Fitting a nanobody to a NUDIX domain protein

The surface this nanobody covers lies near the C-terminus of its target, a NUDIX domain-containing protein from Haloarculaceae. Two helical stretches present glutamates, arginines and lysines around a few nonpolar side chains, and the chain then ends in a short glycine-tryptophan tail.

Target sequence: MSDDRAYVCNVEGAVSNGSAYLLGMRSHEEEHAAGELSLIGGTVDAETDGDVLQATVRREIREETTVEVGEMAYVESHQFHTDDGTPVVNVVFLCQYESGTAVAAEPEEIASVQWMSAKEITSHPDTQPWTRRSVEKAERRRLELGW

Starting nanobody: QVQLVESGGGLVQAGGSLRLSCAASGNISKFAELGWYRQTPGSQRELVATINKAKGLWAGNTNYVDSVKGRFTISGDNAKNTVYLQMSSLKPEDTAVYYCNLDQIPEDDDEIYDYWGQGTQVTVSS

Predicted structure:
Amino acid sequence: MSDDRAYVCNVEGAVSNGSAYLLGMRSHEEEHAAGELSLIGGTVDAETDGDVLQATVRREIREETTVEVGEMAYVESHQFHTDDGTPVVNVVFLCQYESGTAVAAEPEEIASVQWMSAKEITSHPDTQPWTRRSVEKAERRRLELGW
Amino acid sequence: QVQLVESGGGLVQAGGSLRLSCAASGNISKFAELGWYRQTPGSQRELVATINKAKGLWAGNTNYVDSVKGRFTISGDNAKNTVYLQMSSLKPEDTAVYYCNLDQIPEDDDEIYDYWGQGTQVTVSS
């Protein structure tokens, strides 16, 4: 029988401050991806008004890192299945840093945050192939925009 | 295939000025950022200033490390495919080897490619 038509929608923000991006180190309390560098993000839920994807990524960045972002630009979307077979669509946005000091404000999810250049991220041993790809595409988008 | 050649370094008295040049040759993408870095012996390279392309020209966003803001200016000459670092009010702590770096993403590729020049010495005497 065919699968259902429902997807979990996830969003991630490639937050740039000049040529540096905000990355989080996943907490050991996460059963998967512990110790990996990742973009800041979260799942879209039914409680979000307006431009749901942008509003969700803005909220997740603020909640997890205490950073406020301004303009956003679409970078990419892709899909995958979780280990239990749940289909996911993930959407990545390039986000301009506006204000705030980056801290790991939800340590059960993100153990630490740091600003890294695209070169540092793409060469880092803890960066997964999909995160490297997203950062490369975000950097392309940033250069296209002259940000 | 891209080559970067720095020039314009030398010895200068404190308070003086120098202009560094980074001449780029080869196939340069419209998605590119050029940076000046500096390094003293025993230290890591430090970013000094960057300029990126906007609409294929060296006219995009510029950034500076705090220690050089107001004293250094990065700019481009598109006809010569050259980026300059104008250094004014030089201090002894500005003494370093200055390197030109280019990061670019080709239009048909998502990978970031980087290139480095050989460096030019700047020495600021008291």

The nanobody's CDR3 loop reaches across target Ala118, Lys119, Glu139 and Arg140. CDR1 meets the target helix from Arg140 to Glu144, while CDR2 and a framework residue hold the tail, Gly146 and Trp147. All structures and outcomes here are computed predictions, and binding has not been measured. Each design is made from the parent, the best design so far, and mutations are always in the nanobody.

The first design combines Ala32→Ser, Ala54→Ile and Asp110→Pro. Ala32 grazes target Leu143, Ala54 has no consistent partner, and Asp110 rests against target Lys137. Predicted affinity is much lower. The nanobody can no longer be placed reliably, so there are no new contacts to show which mutation is responsible.

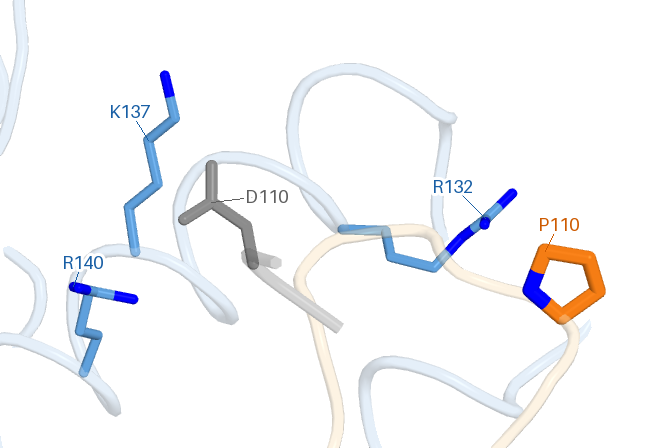
Asp110→Pro overlaid on the parent's pose, with the old side chain gray, the new one orange, and target Arg132, Lys137 and Arg140 blue. Dashes in these pictures mark polar contacts in a single prediction; the text goes by what most predictions agree on, which may be fewer bonds.

Next come Phe31→Met, Asn101→Leu and Ile112→Leu. Phe31 lies across target Arg140, Leu143 and Glu144, Asn101 brushes target Lys119, and Ile112 sits against target Ala118 and Glu139. The set is predicted to be strongly deleterious, and no dependable binding position emerges. Methionine and leucine keep positions 31 and 112 nonpolar, so shape may matter as well as hydrophobicity.

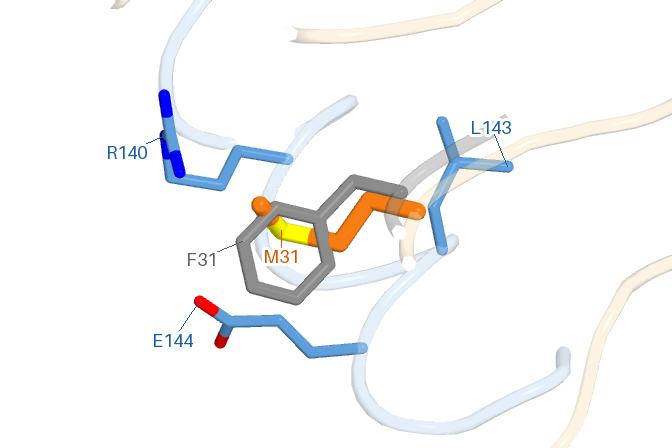
Phe31→Met beside target Arg140, Leu143 and Glu144.

Glu33→Asp and Asp103→Asn alter charged contacts. Glu33 forms a salt bridge with target Arg142 while lying near the like-charged Glu139, and Asp103 pairs with target Lys119. Predicted affinity is lower, with the arrangement of the complex uncertain. Shortening one acid and neutralizing the other may weaken these pairings without offering anything in exchange.

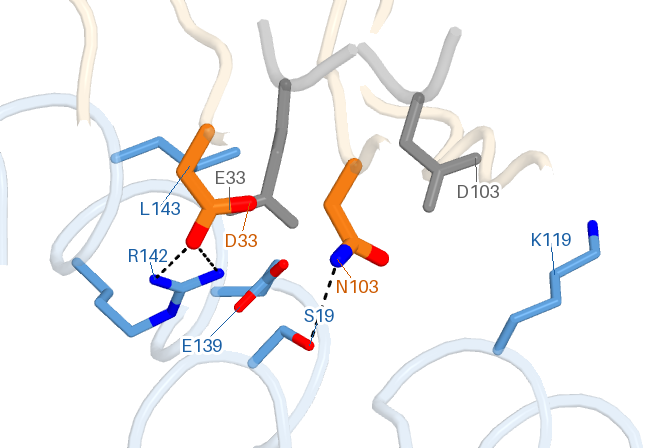
Glu33→Asp and Asp103→Asn with target Lys119, Glu139 and Arg142.

Another design pairs Glu33→Ser with Asp110→Tyr, replacing the partners of target Arg142 and Lys137. It is predicted to be deleterious and yields no trustworthy placement. Serine cannot form a salt bridge, a plausible cost, although the bulky tyrosine could also contribute.

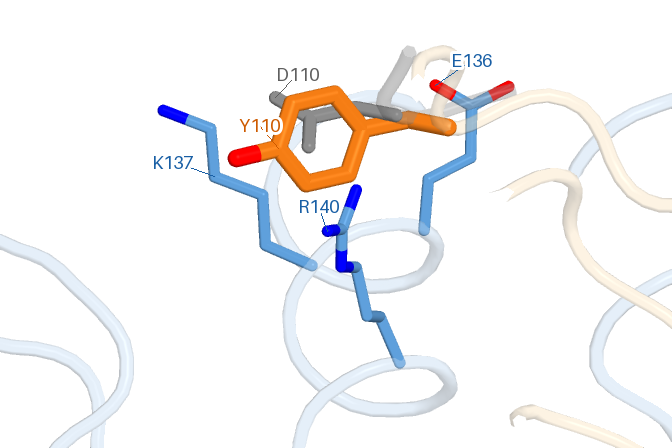
Asp110→Tyr near target Glu136, Lys137 and Arg140.

Asn52→Trp, Pro106→Glu and Glu111→Asn follow. Asn52 touches target Gly146 and hydrogen-bonds to the backbone of Trp147, the backbone of Pro106 bonds to target Arg140, and Glu111 skims target Glu136. Predicted affinity is far lower, and the pose is unresolved. Tryptophan may crowd the tail, and losing proline's rigid ring may loosen CDR3.

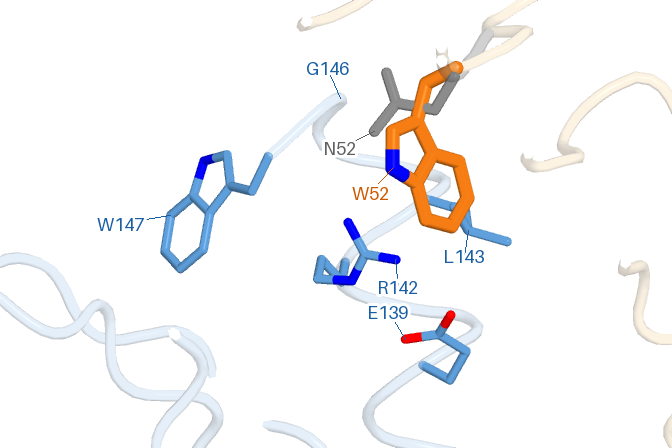
Asn52→Trp overlaid on the parent's pose, near target Leu143, Gly146 and Trp147.

Glu33→Asp returns with Glu111→Asp and Ile112→Phe. The original acids face target Arg142 and Glu136, and the isoleucine meets target Ala118 and Glu139. This combination is predicted to be highly deleterious, leaving no reliable interface to inspect. Every charge is preserved, so the cause probably lies in reach or bulk.

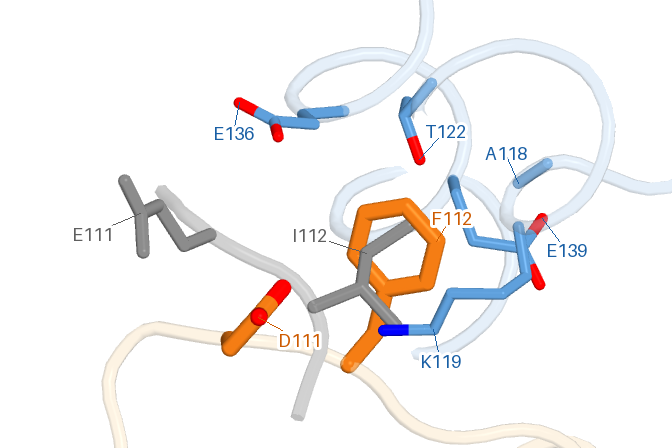
Ile112→Phe and Glu111→Asp with target Ala118, Thr122, Glu136 and Glu139.

Phe31→Ala, Ala32→Gly and Asn52→Leu change the CDR1 residues beside target Leu143 and the asparagine that holds the tail. Predicted affinity is much lower, without a settled pose. Alanine gives up the aromatic surface, glycine adds flexibility, and leucine's side chain cannot hydrogen-bond; any of these could hurt.

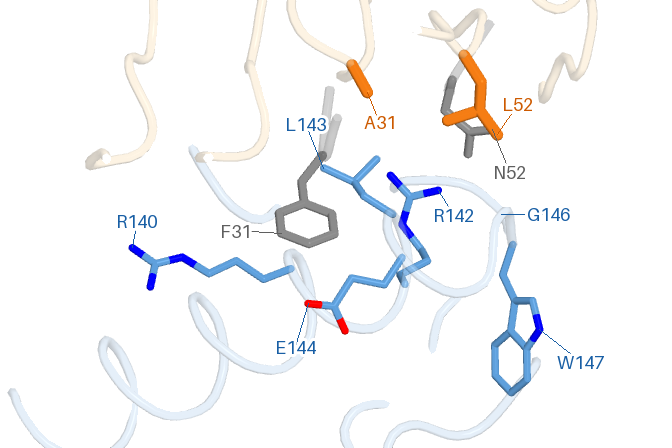
Asn52→Leu and Phe31→Ala with target Arg140, Leu143, Gly146 and Trp147.

Asp110→Asn and Glu111→Phe replace the acids next to target Lys137 and Glu136. The pair is predicted to be roughly neutral, and the parent is retained. Asn110 only brushes target Glu136, Lys137 and Arg140, and Phe111 finds no lasting contact. Neither negative charge appears essential.

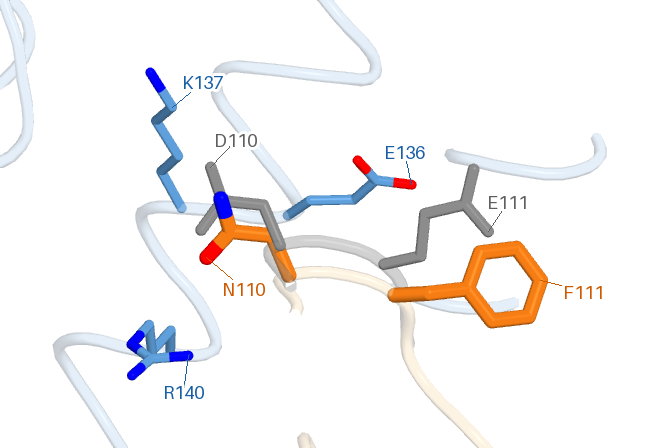
Asp110→Asn and Glu111→Phe beside target Glu136, Lys137 and Arg140.

The next design carries Ala32→Tyr, Glu107→Gln and Glu111→Lys. Ala32 and Glu111 make glancing contact with target Leu143 and Glu136, while Glu107 hydrogen-bonds through its backbone to target Arg140. Predicted affinity is lower and the placement doubtful. The loop becomes less negative beside an arginine, which might matter, but no contacts are available to confirm this.

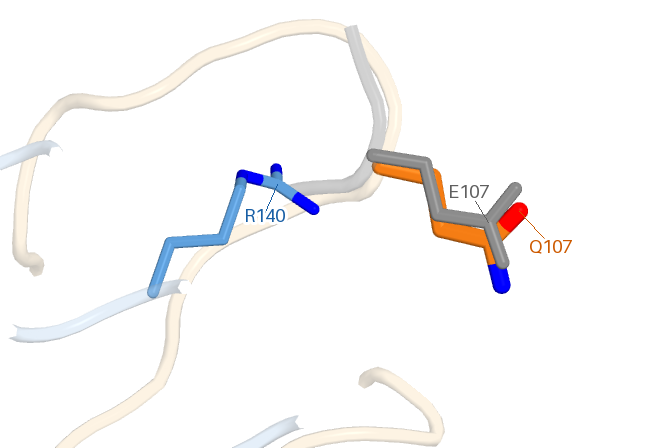
Glu107→Gln beside target Arg140.

Phe31→Trp, Asp110→Arg and Ile112→Glu change residues resting on target Leu143, Lys137 and Glu139, respectively. Together they are predicted to be severely deleterious, and no credible pose remains. In the parent's geometry, arginine would sit by a lysine and glutamate by a glutamate, so repulsion is a reasonable suspect.

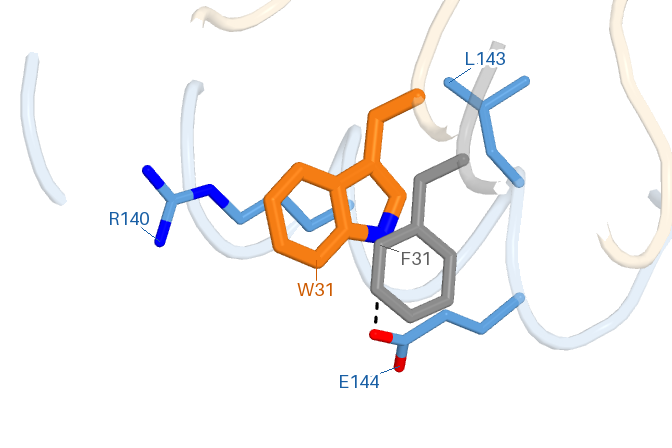
Phe31→Trp with target Arg140, Leu143 and Glu144.

Asn101→Gly, Ile112→Val and Asp114→Glu cluster around target Lys119, which Asn101 grazes and Asp114 leans on; Ile112 covers the neighboring target Ala118. Predicted affinity is far lower, and the complex is poorly defined. Even conservative changes in length may spoil this fit, though glycine could also unsettle the base of CDR3.

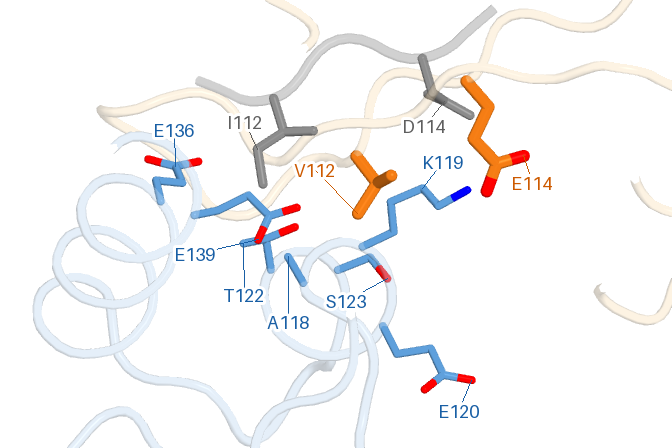
Ile112→Val and Asp114→Glu overlaid on the parent's pose, near target Ala118, Lys119, Thr122 and Glu139.

Still on the starting sequence, Ile105→Val joins Asp110→Pro and Glu111→Gly. Ile105 contacts target Glu139, Arg140 and Leu143, and the acids lie by target Lys137 and Glu136. Predicted affinity is higher, and this design becomes the parent. The backbones of Pro110 and Gly111 now hydrogen-bond to target Arg140, which Ile112 also reaches. Val105 keeps target Arg140 and Leu143, while Phe31 loses both and Glu107 loses its backbone bond. Proline restricts the backbone and glycine permits unusual turns, so together they may reshape the loop around the arginine, although no mutation is tested alone.

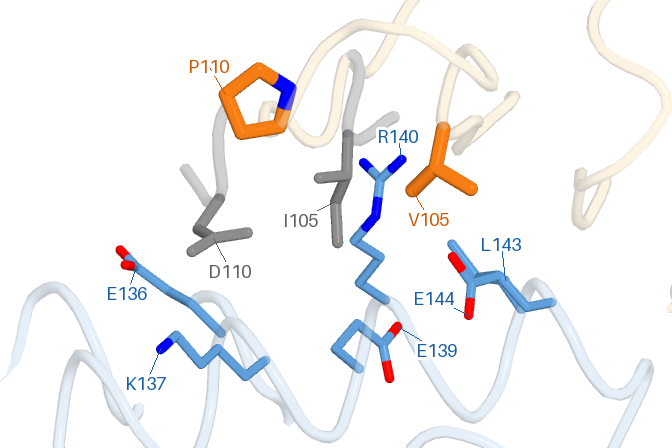
Ile105→Val and Asp110→Pro with target Lys137, Glu139, Arg140 and Leu143.

This parent receives Ala54→Ile, Leu57→Glu and Asp103→Tyr. Neither Ala54 nor Leu57 has a steady partner, whereas Asp103 pairs with target Lys119 but sits close to the negative target Glu139. The set is predicted to be beneficial and is carried forward. Tyr103 hydrogen-bonds to target Glu139 and lies against it and Leu143, Ile54 grazes target Glu144, and Glu57 remains unengaged. The nanobody shifts: Phe31 regains target Arg140, Asn61 meets target Gly146, and Asn52 moves its hydrogen bond from the target backbone at Gly146 to Leu143. Glu33 gives up its salt bridge but also escapes target Glu139. Relieving repulsion around that glutamate probably helps. With Ile54 and Pro110 both accepted, suspicion in the first design falls on Ser32, though the backgrounds differ.

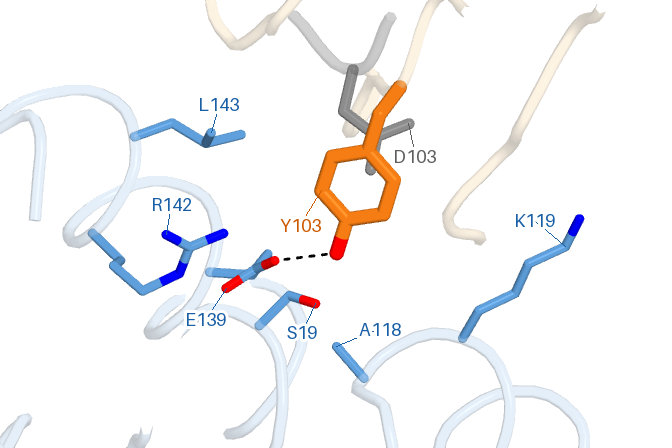
Asp103→Tyr among target Lys119, Glu139, Arg142 and Leu143.

Ile112→Phe is now combined with Tyr113→Trp. In this parent Ile112 nestles among target Ala118, Lys119, Thr122 and Glu139, and Tyr113 has no regular contact. Predicted affinity is lower, so the parent stands. Phe112 lies instead on target Glu139, Arg140 and Leu143, and Trp113 finds no partner. Glu33 recovers its salt bridge, but Asn52 loses its bond to target Leu143 and Phe31 leaves target Arg140. The ring seems too large for the isoleucine's niche between the helices.

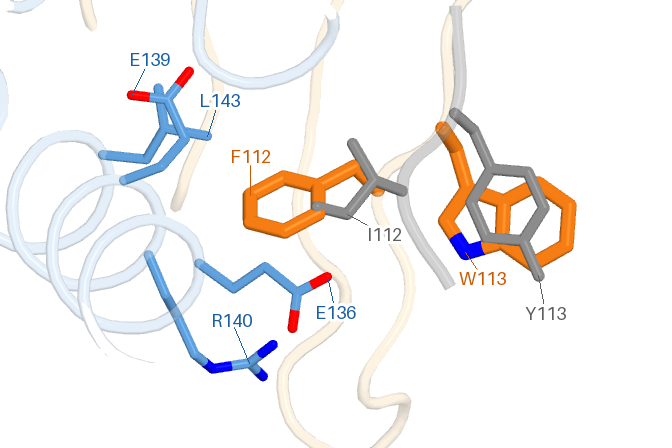
Ile112→Phe and Tyr113→Trp, with the parent overlaid on the new pose, near target Glu139, Arg140 and Leu143.

In CDR1, Phe31→Tyr and Ala32→Phe alter a ring resting on target Arg140 and Glu144 and a methyl group grazing target Leu143. The pair is predicted to be beneficial, giving a new parent. Tyr31 keeps the ring's contacts and adds target Leu143, which Phe32 still only brushes. Ile54 now settles on target Gly146, and Asn61 hydrogen-bonds to the backbone of target Trp147. The gain may come from better seating along the helix end and tail, and either mutation could drive it.

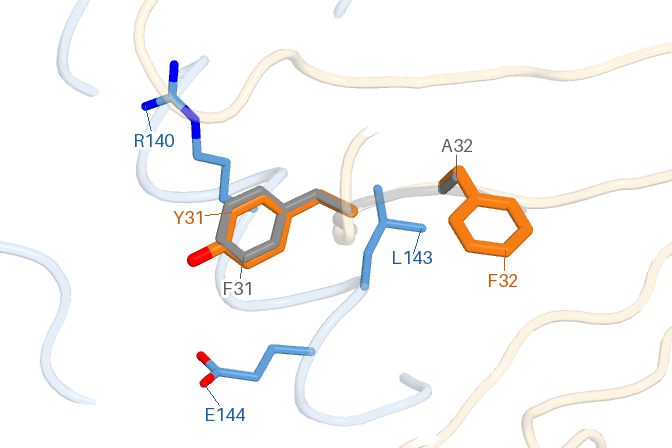
Phe31→Tyr and Ala32→Phe beside target Arg140, Leu143 and Glu144.

Pro106→Asp, Glu107→Phe and Gly111→Asp return to CDR3. The backbones of Pro106 and Gly111 bond to target Arg140 and Glu136, respectively, and Glu107 lightly touches that arginine. Predicted affinity is much lower, with no convincing placement, and the mutations are dropped. Replacing proline and glycine may disturb the loop shape that presents those backbone groups.

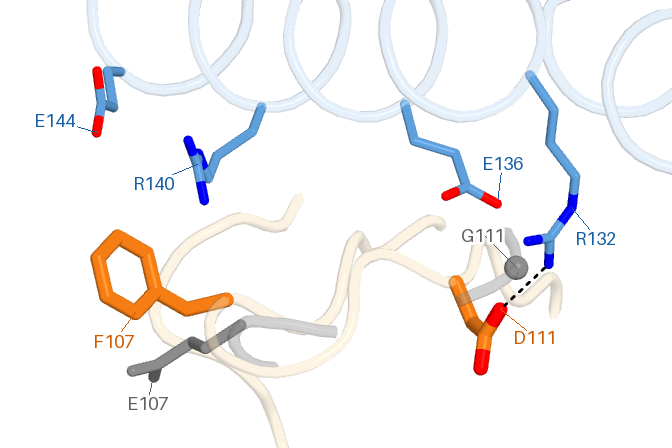
Gly111→Asp and Glu107→Phe with target Arg132, Glu136, Arg140 and Glu144.

Ile54→Val, Glu107→Asp and Asp114→Gln change the contact with target Gly146, the light touch on target Arg140 and a salt bridge to target Lys119. The design is predicted to be deleterious. Asp107 does rest on the arginine, but Val54 merely skims target Leu143 through Gly146, and Gln114 scarcely reaches the lysine. Asp109 loses its backbone bond to target Arg140, and Ile112 loses target Thr122 and Glu139. The missing charge pair and the smaller side chain at 54 are both plausible causes.

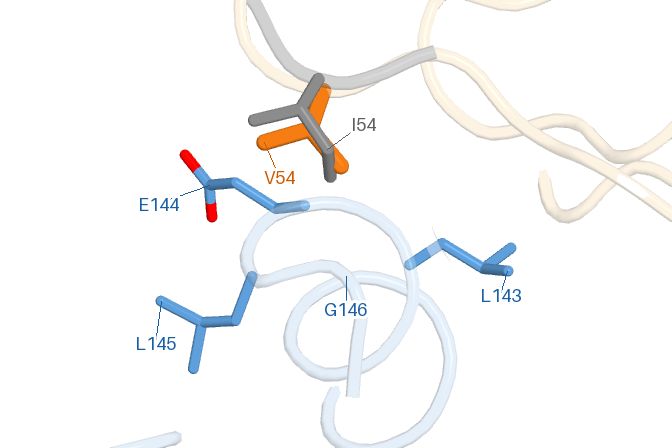
Ile54→Val near target Leu143, Glu144, Leu145 and Gly146.

The best design is therefore the parent carrying Phe31→Tyr, Ala32→Phe, Ala54→Ile, Leu57→Glu, Asp103→Tyr, Ile105→Val, Asp110→Pro and Glu111→Gly. Its predicted affinity is much higher than that of the starting nanobody, though confidence in the modelled interface is only moderate.

Its sequence: QVQLVESGGGLVQAGGSLRLSCAASGNISKYFELGWYRQTPGSQRELVATINKIKGEWAGNTNYVDSVKGRFTISGDNAKNTVYLQMSSLKPEDTAVYYCNLYQVPEDDPGIYDYWGQGTQVTVSS

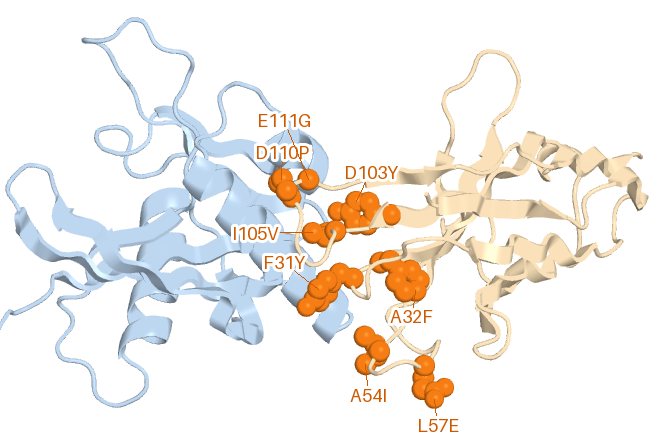
The whole final complex, with the target pale blue, the nanobody pale orange and the mutated side chains as orange spheres.

Against this target, the predictions favor a binder that covers the exposed helix with uncharged side chains: tyrosine at 31 across target Arg140, Leu143 and Glu144, tyrosine at 103 hydrogen-bonding to target Glu139, and a compact valine at 105. Isoleucine at 112 spans the helices, and aspartate at 114 pairs with target Lys119. CDR3 should offer its backbone to target Arg140 and Glu136, a shape probably supported by prolines at 106 and 110 and glycine at 111. At the helix end and tail, asparagines at 52 and 61 bond to the target backbone, with isoleucine at 54 alongside.

The predictions argue against acids close to target Glu139, hydrophobic replacements for Asn52, and acids in place of Pro106. Every design that replaces Ile112 or Asp114 also fares worse, even with a close chemical relative. Because the mutations always come in groups, these preferences remain inferences about individual positions.